Researcher: The target is a galectin from mosquitoes (Culicidae): MSALPAYSPPTPFLAHMPAGLGIYRKITIRGRMTHDQFNINLQTGPNTNPRDDTALHISIRPRDGVIIRNSIQFRNWGIEERFGGCPVQKKSYFDVTITVKPDSYGIAVNGAHYCDFNHRMPYASVRFVHIGEGANVDAITTE

The starting minibinder is: SFSEEQRQAAIEIVEKLKEGYGGVTPRQLKYVIHDAASLLKQEFGGDLDEIYDFVDQVVKEELQ

Here is the predicted structure of the unmutated complex.
Amino acid sequence: MSALPAYSPPTPFLAHMPAGLGIYRKITIRGRMTHDQFNINLQTGPNTNPRDDTALHISIRPRDGVIIRNSIQFRNWGIEERFGGCPVQKKSYFDVTITVKPDSYGIAVNGAHYCDFNHRMPYASVRFVHIGEGANVDAITTE
Amino acid sequence: SFSEEQRQAAIEIVEKLKEGYGGVTPRQLKYVIHDAASLLKQEFGGDLDEIYDFVDQVVKEELQ
């Protein structure tokens, strides 16, 4: 189990945030897509099979032209949010920044605001960041 | 092409993952399929996108 920041981590990668998330704190994932899907998960626990409850699941899918946002609560996937298109191209660099706001996660992609994802569960319950396969990740940072 | 061993592994992995959740609608199966594809890649190697498409097809054929 690893800490943040992480530079050139292997994927899949699990980082533990023992202090959790705080209001207006940010998590940035920067890398380059190598496949058609790359997932970022803000989780309450470390498990993926099945995945622990997840405050924010982001799935970047250039082939499908979508970035999916969803959640897991009490081991149930929630309702997908799929609007906004996909500003990330296959095989291309990306920068995803997640900002903890009072009512939502602010999600910026490649320096531009992309969407807000309303909190479905307390952000204070998040203790882990998990990233899957599908990209070469240069950095996972916090501020 | 994928072997019969890989096909059976895909079925078993998807079924186990589905059992771990409170429920998985047909639309939500894509989350399970991606995780299953990652596990298959770890076990058998190969390209993640090709494995994803294979698992997706196996689910359509076998698990509805």

Modeller: All structures and binding outcomes here are predictions, untested by experiment.

Researcher: What does Leu48Ala do in the binder's third helix?

Modeller: Computed binding goes down sharply. Leucine rests against target His35 and Glu133, and the mutant cannot be placed reliably. Alanine is probably too small to fill that space.

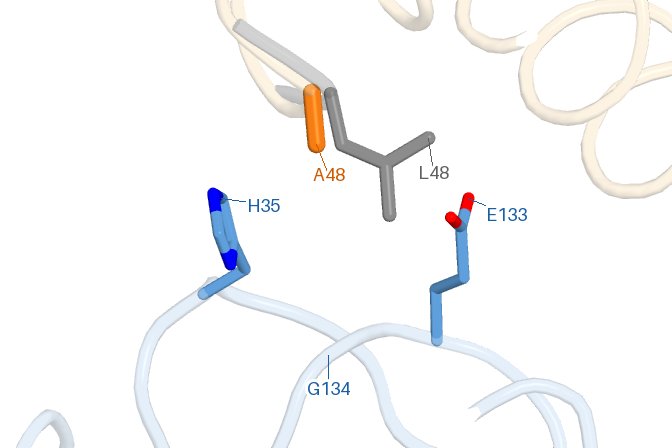
Leu48Ala overlaid on the parent's pose near target His35 and Glu133, with the old side chain gray, the new orange and target residues blue. In every panel, a dashed line is a polar contact in that particular model; the description keeps to bonds found in a majority of the models.

Researcher: What about Gly20Ser in the first helix, with Tyr31Asp and His34Gln in the second?

Modeller: Computed binding goes up greatly, making this mutant the parent for subsequent mutations. Ser20 meets target Pro50, which glycine only brushed. Asp31 trades tyrosine's hydrogen bonds to target Asn70 and Glu80 for bonds to Gln37, Asn39 and His57, plus a salt bridge to Arg61. Gln34 loses histidine's bond to target Asn39 but bonds to His35 and the backbones of Gln37 and Glu133. No single mutation can take the credit.

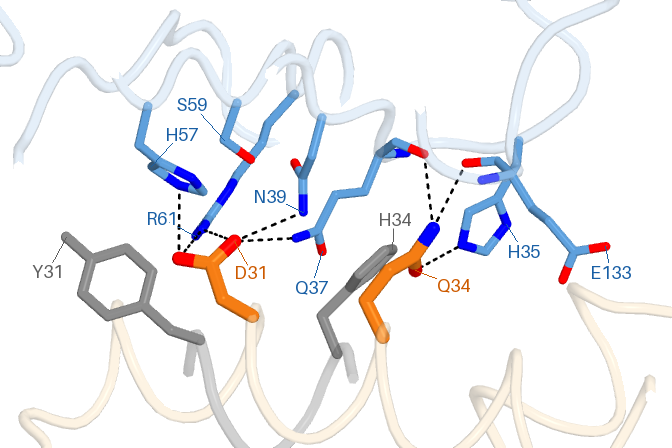
Tyr31Asp and His34Gln among target His35, Gln37, Asn39, His57, Arg61 and Glu133.

Researcher: And Ser20Gly, Gly22Lys, Gln28His and Gln34Tyr together?

Modeller: Computed binding goes up, and this becomes the parent. Restoring Gly20 loosens contact with target Pro50. Lys22, in the first loop, keeps the backbone hydrogen bond to target Arg75 and adds side-chain packing against Arg75 and Asn76. His28 stays against target Trp77 and bonds to the Gly78 backbone. Tyr34 gives up bonds to target His35 and Gln37 but lays its ring across Gln37 and Asn39. The added packing may collectively explain the gain.

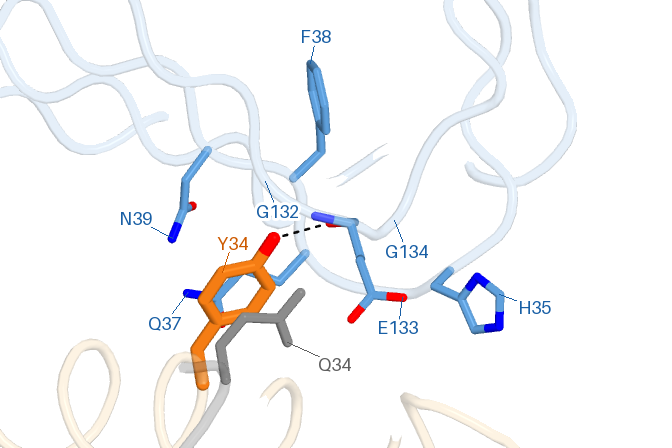
Gln34Tyr beside target Gln37, Asn39 and Glu133.

Researcher: How do Gly23Gln, His28Trp, Leu39Lys and Tyr52Trp fare?

Modeller: They send computed binding far down. Bulky Trp28 reaches beyond target Trp77 to Pro50, Arg51, Ile72 and Arg75, and Trp52 meets target Gln37. However, Gln23 finds no stable partner, and Lys39 loses leucine's contact with target Asn49. The binder shifts, breaking the hydrogen bonds from its Tyr21 and Lys22 to the target backbone. The new packing apparently cannot compensate.

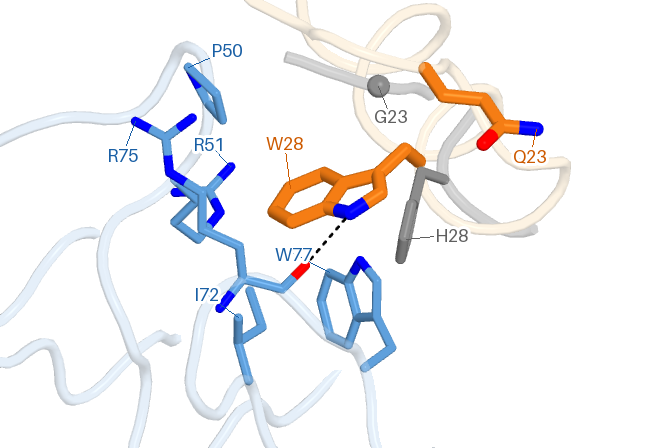
His28Trp and Gly23Gln near target Pro50, Arg75 and Trp77, with the parent overlaid on the new pose.

Researcher: What happens with Tyr21Pro in the first loop?

Modeller: Computed binding goes down steeply, leaving no dependable pose. Tyrosine nestles against target Pro50, Arg75 and Trp77 and hydrogen-bonds to the Arg51 backbone. Proline lacks both the aromatic ring and the hydroxyl, and may also distort the loop.

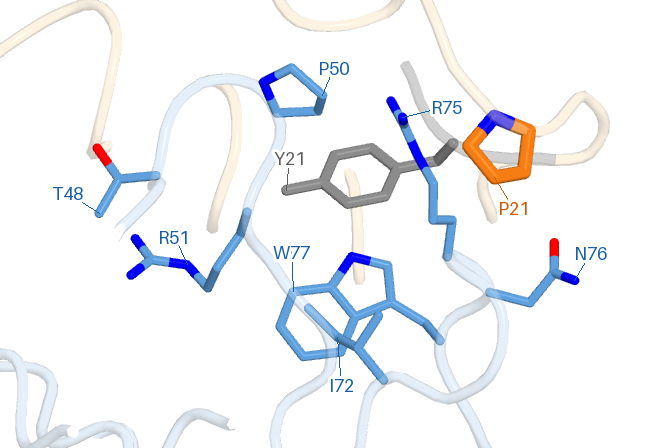
Tyr21Pro amid target Pro50, Arg51, Arg75 and Trp77.

Researcher: And Arg27Lys in the second helix?

Modeller: Computed binding is essentially unchanged, so the parent stays. Both side chains are positive and only graze target Glu80, so little seems at stake.

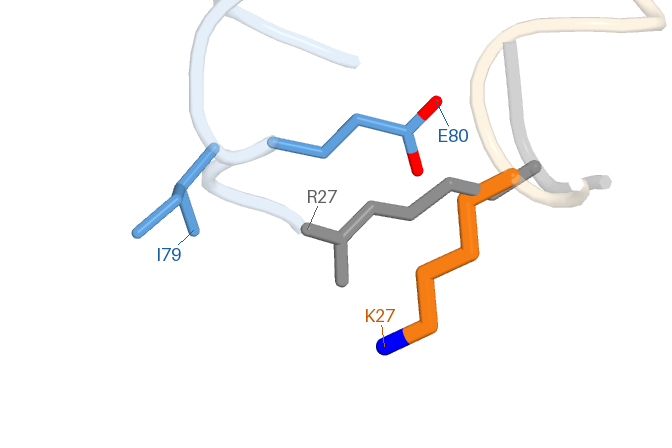
Arg27Lys near target Ile79 and Glu80.

Researcher: What about Asp47Glu, Asp49Gln and Tyr52Ser, around the start of the third helix?

Modeller: Computed binding goes down heavily. Glu47 loses the hydrogen bond to target His35. Neutral Gln49 gives up aspartate's salt bridge to target Lys90 and its bond to the Asp36 backbone. Ser52 loses only faint contacts. The lost polar bonds are plausible causes, though their effects are mixed here.

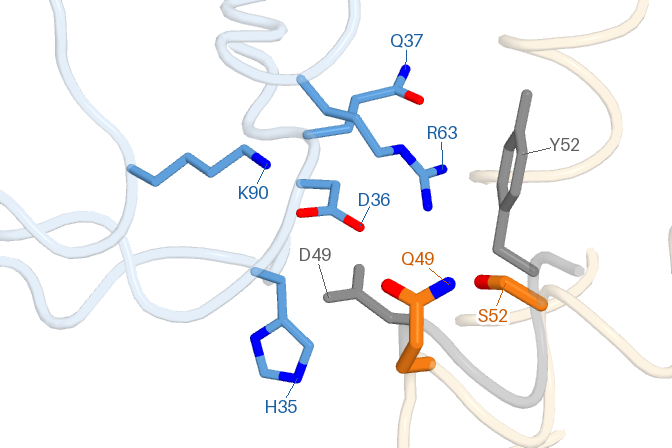
Asp49Gln and Tyr52Ser near target His35, Asp36, Gln37 and Lys90.

Researcher: And Asp47Glu alone?

Modeller: Again computed binding goes far down. This loop residue keeps its charge but loses its hydrogen bond to target His35, and new bonds from binder Asp31 to target Gln37 and Asn39 do not make up for it. The extra methylene probably misplaces the carboxylate.

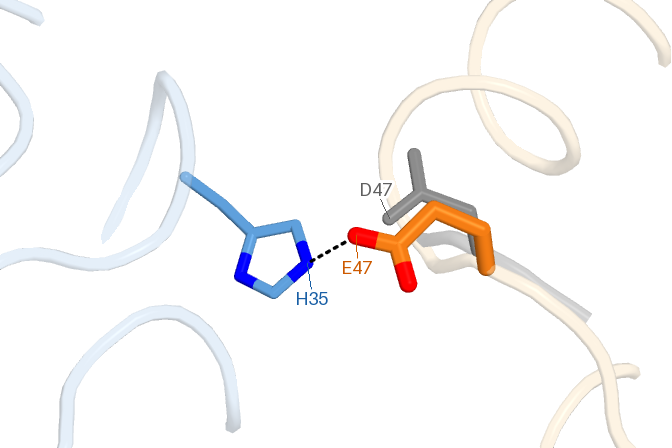
Asp47Glu beside target His35.

Researcher: What comes of Tyr21Val, His28Gln, Lys41Asn and Tyr52Trp?

Modeller: Computed binding holds about level, and the parent is kept. Val21 loses tyrosine's hydrogen bond but sits against target Ile72, Arg75, Asn76 and Trp77. Gln28 bonds to target Asn70 instead of Gly78. Asn41 forfeits a salt bridge to target Glu133, while Trp52 gains packing against target His35 and Gln37. Gains and losses may cancel.

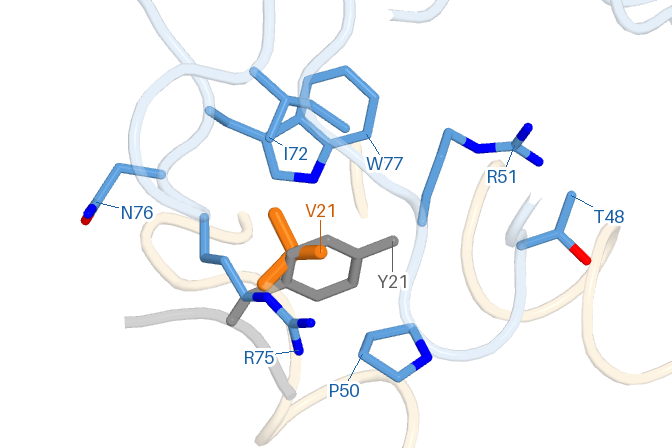
Tyr21Val among target Ile72, Arg75, Asn76 and Trp77.

Researcher: How about Asp35Glu in the second helix?

Modeller: Computed binding goes down. Either acid forms a salt bridge with target Arg51, but binder Leu39 now leaves target Asn49, while binder Tyr21 picks up target Ile72. Accommodating the longer side chain may nudge the helix.

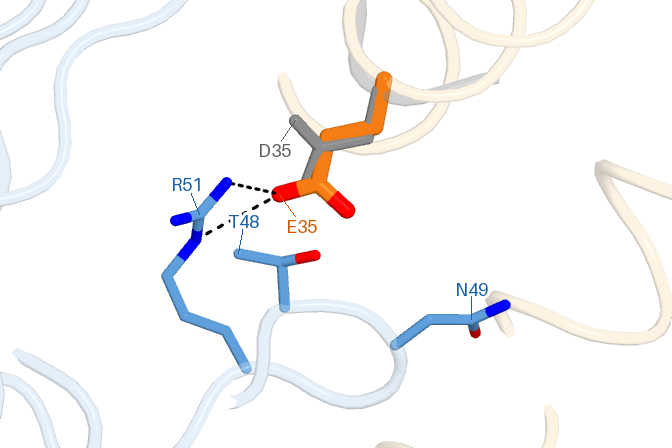
Asp35Glu beside target Asn49 and Arg51.

Researcher: What does Asp31Tyr do?

Modeller: Computed binding goes up, giving a new parent. Aspartate pairs with target Arg61 but lies near the negative Glu80. The restored tyrosine hydrogen-bonds to target Glu80 and Asn70, its ring against His57 and Trp77. Binder Lys30 also gains a salt bridge to target Glu80 and packing against Arg61 and Ile68. A neutral ring seems to suit this site, so the earlier gain involving Tyr31Asp may have come from its companion mutations.

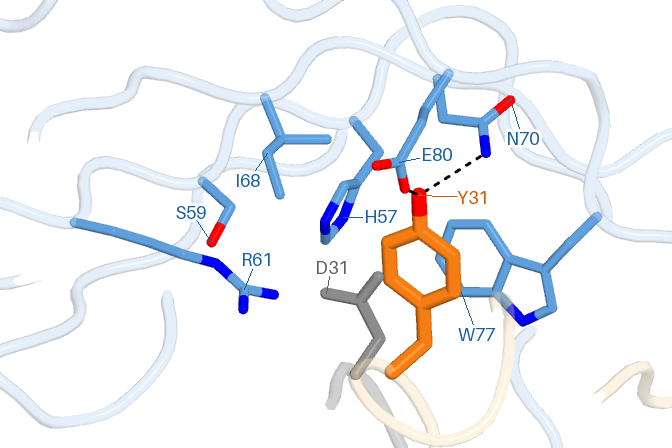
Asp31Tyr among target His57, Arg61, Asn70, Trp77 and Glu80.

Researcher: And Asp47Pro?

Modeller: It takes computed binding down sharply. Proline cannot reproduce aspartate's hydrogen bond to target His35, and binder Lys30 and Tyr31 lose some packing too. As with glutamate here, the missing bond is a likely cause.

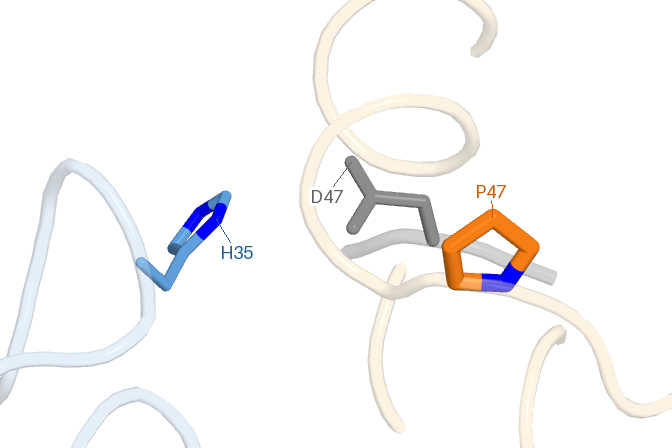
Asp47Pro beside target His35.

Researcher: What about combining Lys22Asp, Lys30Ala, Tyr31Gln and Asp53Asn?

Modeller: Computed binding goes down a long way, and the mutant's placement is uncertain. The mutations remove Tyr31's ring, the lysine lying along target Arg75 and Asn76, and the charges that pair Lys30 with target Glu80 and Asp53 with target Arg63. Their individual costs cannot be separated.

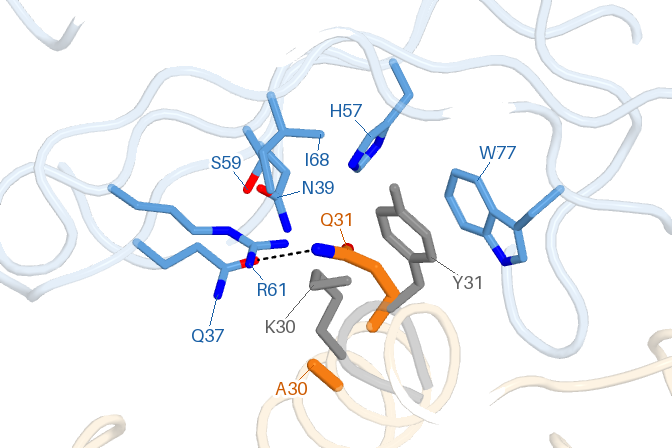
Tyr31Gln and Lys30Ala near target His57, Arg61, Ile68 and Trp77.

Researcher: How does Tyr34Leu fare?

Modeller: Computed binding goes down greatly. Leucine still touches target Gln37 but loses the Asn39 contact and the hydrogen bond to the Glu133 backbone. Binder His28 and Lys30 also lose contacts. Hydrophobic bulk alone seems insufficient here.

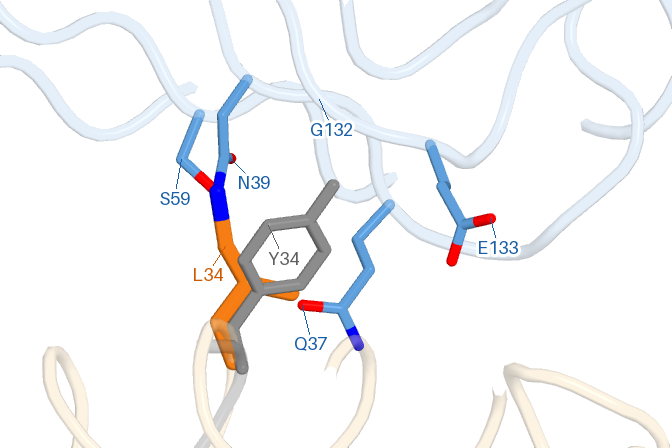
Tyr34Leu beside target Gln37, Asn39 and Glu133.

Researcher: And Asp49Glu in the third helix?

Modeller: Computed binding goes down steeply, with no trustworthy pose. Aspartate fits against target His35 and Asp36, bonding to the latter's backbone and pairing with Lys90. Glutamate keeps the charge, so its length is the likely problem, especially beside the target's negative Asp36.

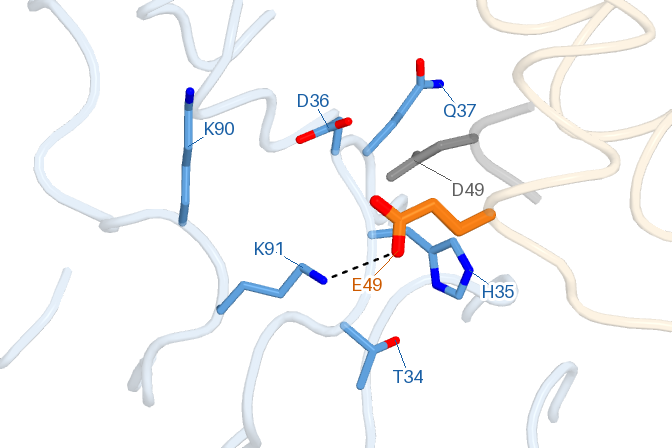
Asp49Glu near target His35, Asp36 and Lys90.

Researcher: What do Ile13Tyr, Lys30Pro and Tyr31Glu do?

Modeller: Together they bring computed binding down. Neither residue at binder position 13 engages the target. Pro30 loses the salt bridge to target Glu80 and may strain the helix. Glu31, like aspartate earlier, pairs with target Arg61 but puts negative charge near Glu80 and lacks tyrosine's bonds to it and Asn70.

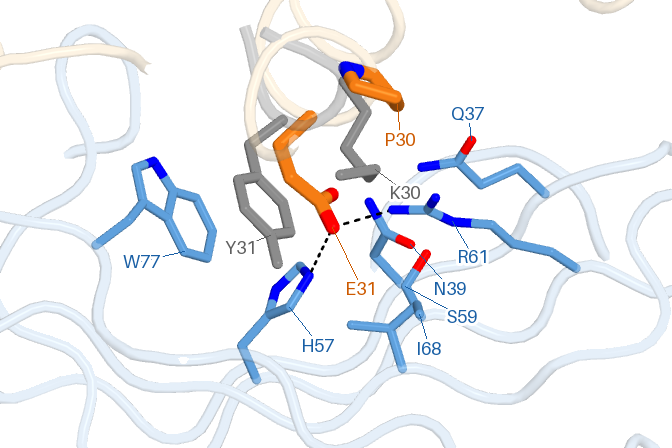
Tyr31Glu and Lys30Pro near target His57, Arg61 and Trp77.

Researcher: And Lys22Glu, Gly23Glu, Tyr34Gln and Asp53Lys?

Modeller: Computed binding goes far down, and no reliable pose emerges. Lys22's packing and Tyr34's ring are removed, the first loop loses a flexible glycine, and Lys53 reverses the charge facing target Arg63. Gln34 appeared in an earlier parent, which casts suspicion on the other mutations without isolating any.

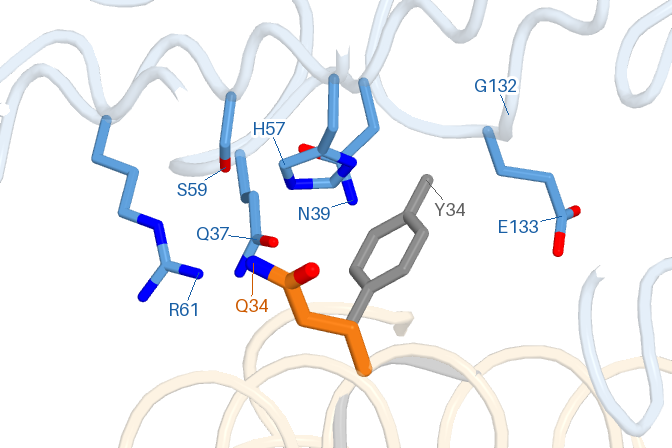
Tyr34Gln overlaid on the parent's pose near target Gln37, Asn39 and Glu133.

Researcher: Which design is best overall?

Modeller: The parent produced by Asp31Tyr: SFSEEQRQAAIEIVEKLKEGYKGVTPRHLKYVIYDAASLLKQEFGGDLDEIYDFVDQVVKEELQ

It differs from the start by Gly22Lys, Gln28His and His34Tyr. Its computed binding is far higher, and its interface is predicted with confidence.

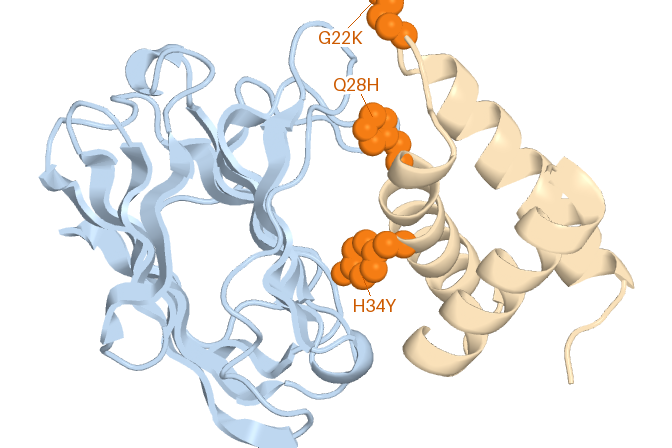
The final complex, with the target pale blue, the binder pale orange and side chains that differ from the start as orange spheres.

Researcher: What does this target want from a binder?

Modeller: The predictions favor aromatic side chains that also hydrogen-bond: Tyr31 against target His57 and Trp77, and Tyr34 across target Gln37 and Asn39. Binder Tyr21, Lys22 and His28 hold the target loop from Arg75 to Gly78, although valine at 21 is tolerated alongside other mutations.

They also favor Leu48's bulk against target His35, and short acids: Asp35 for target Arg51, Asp47 for target His35, and Asp49 for target Lys90. Binder Lys30, Lys41 and Asp53 add salt bridges whose individual value is unresolved.

They disfavor lengthening the aspartates at 35, 47 and 49, shrinking Leu48, placing leucine at 34 or an acid at 31, and putting proline at 21 or 47. Matching charge appears insufficient unless side-chain length also fits.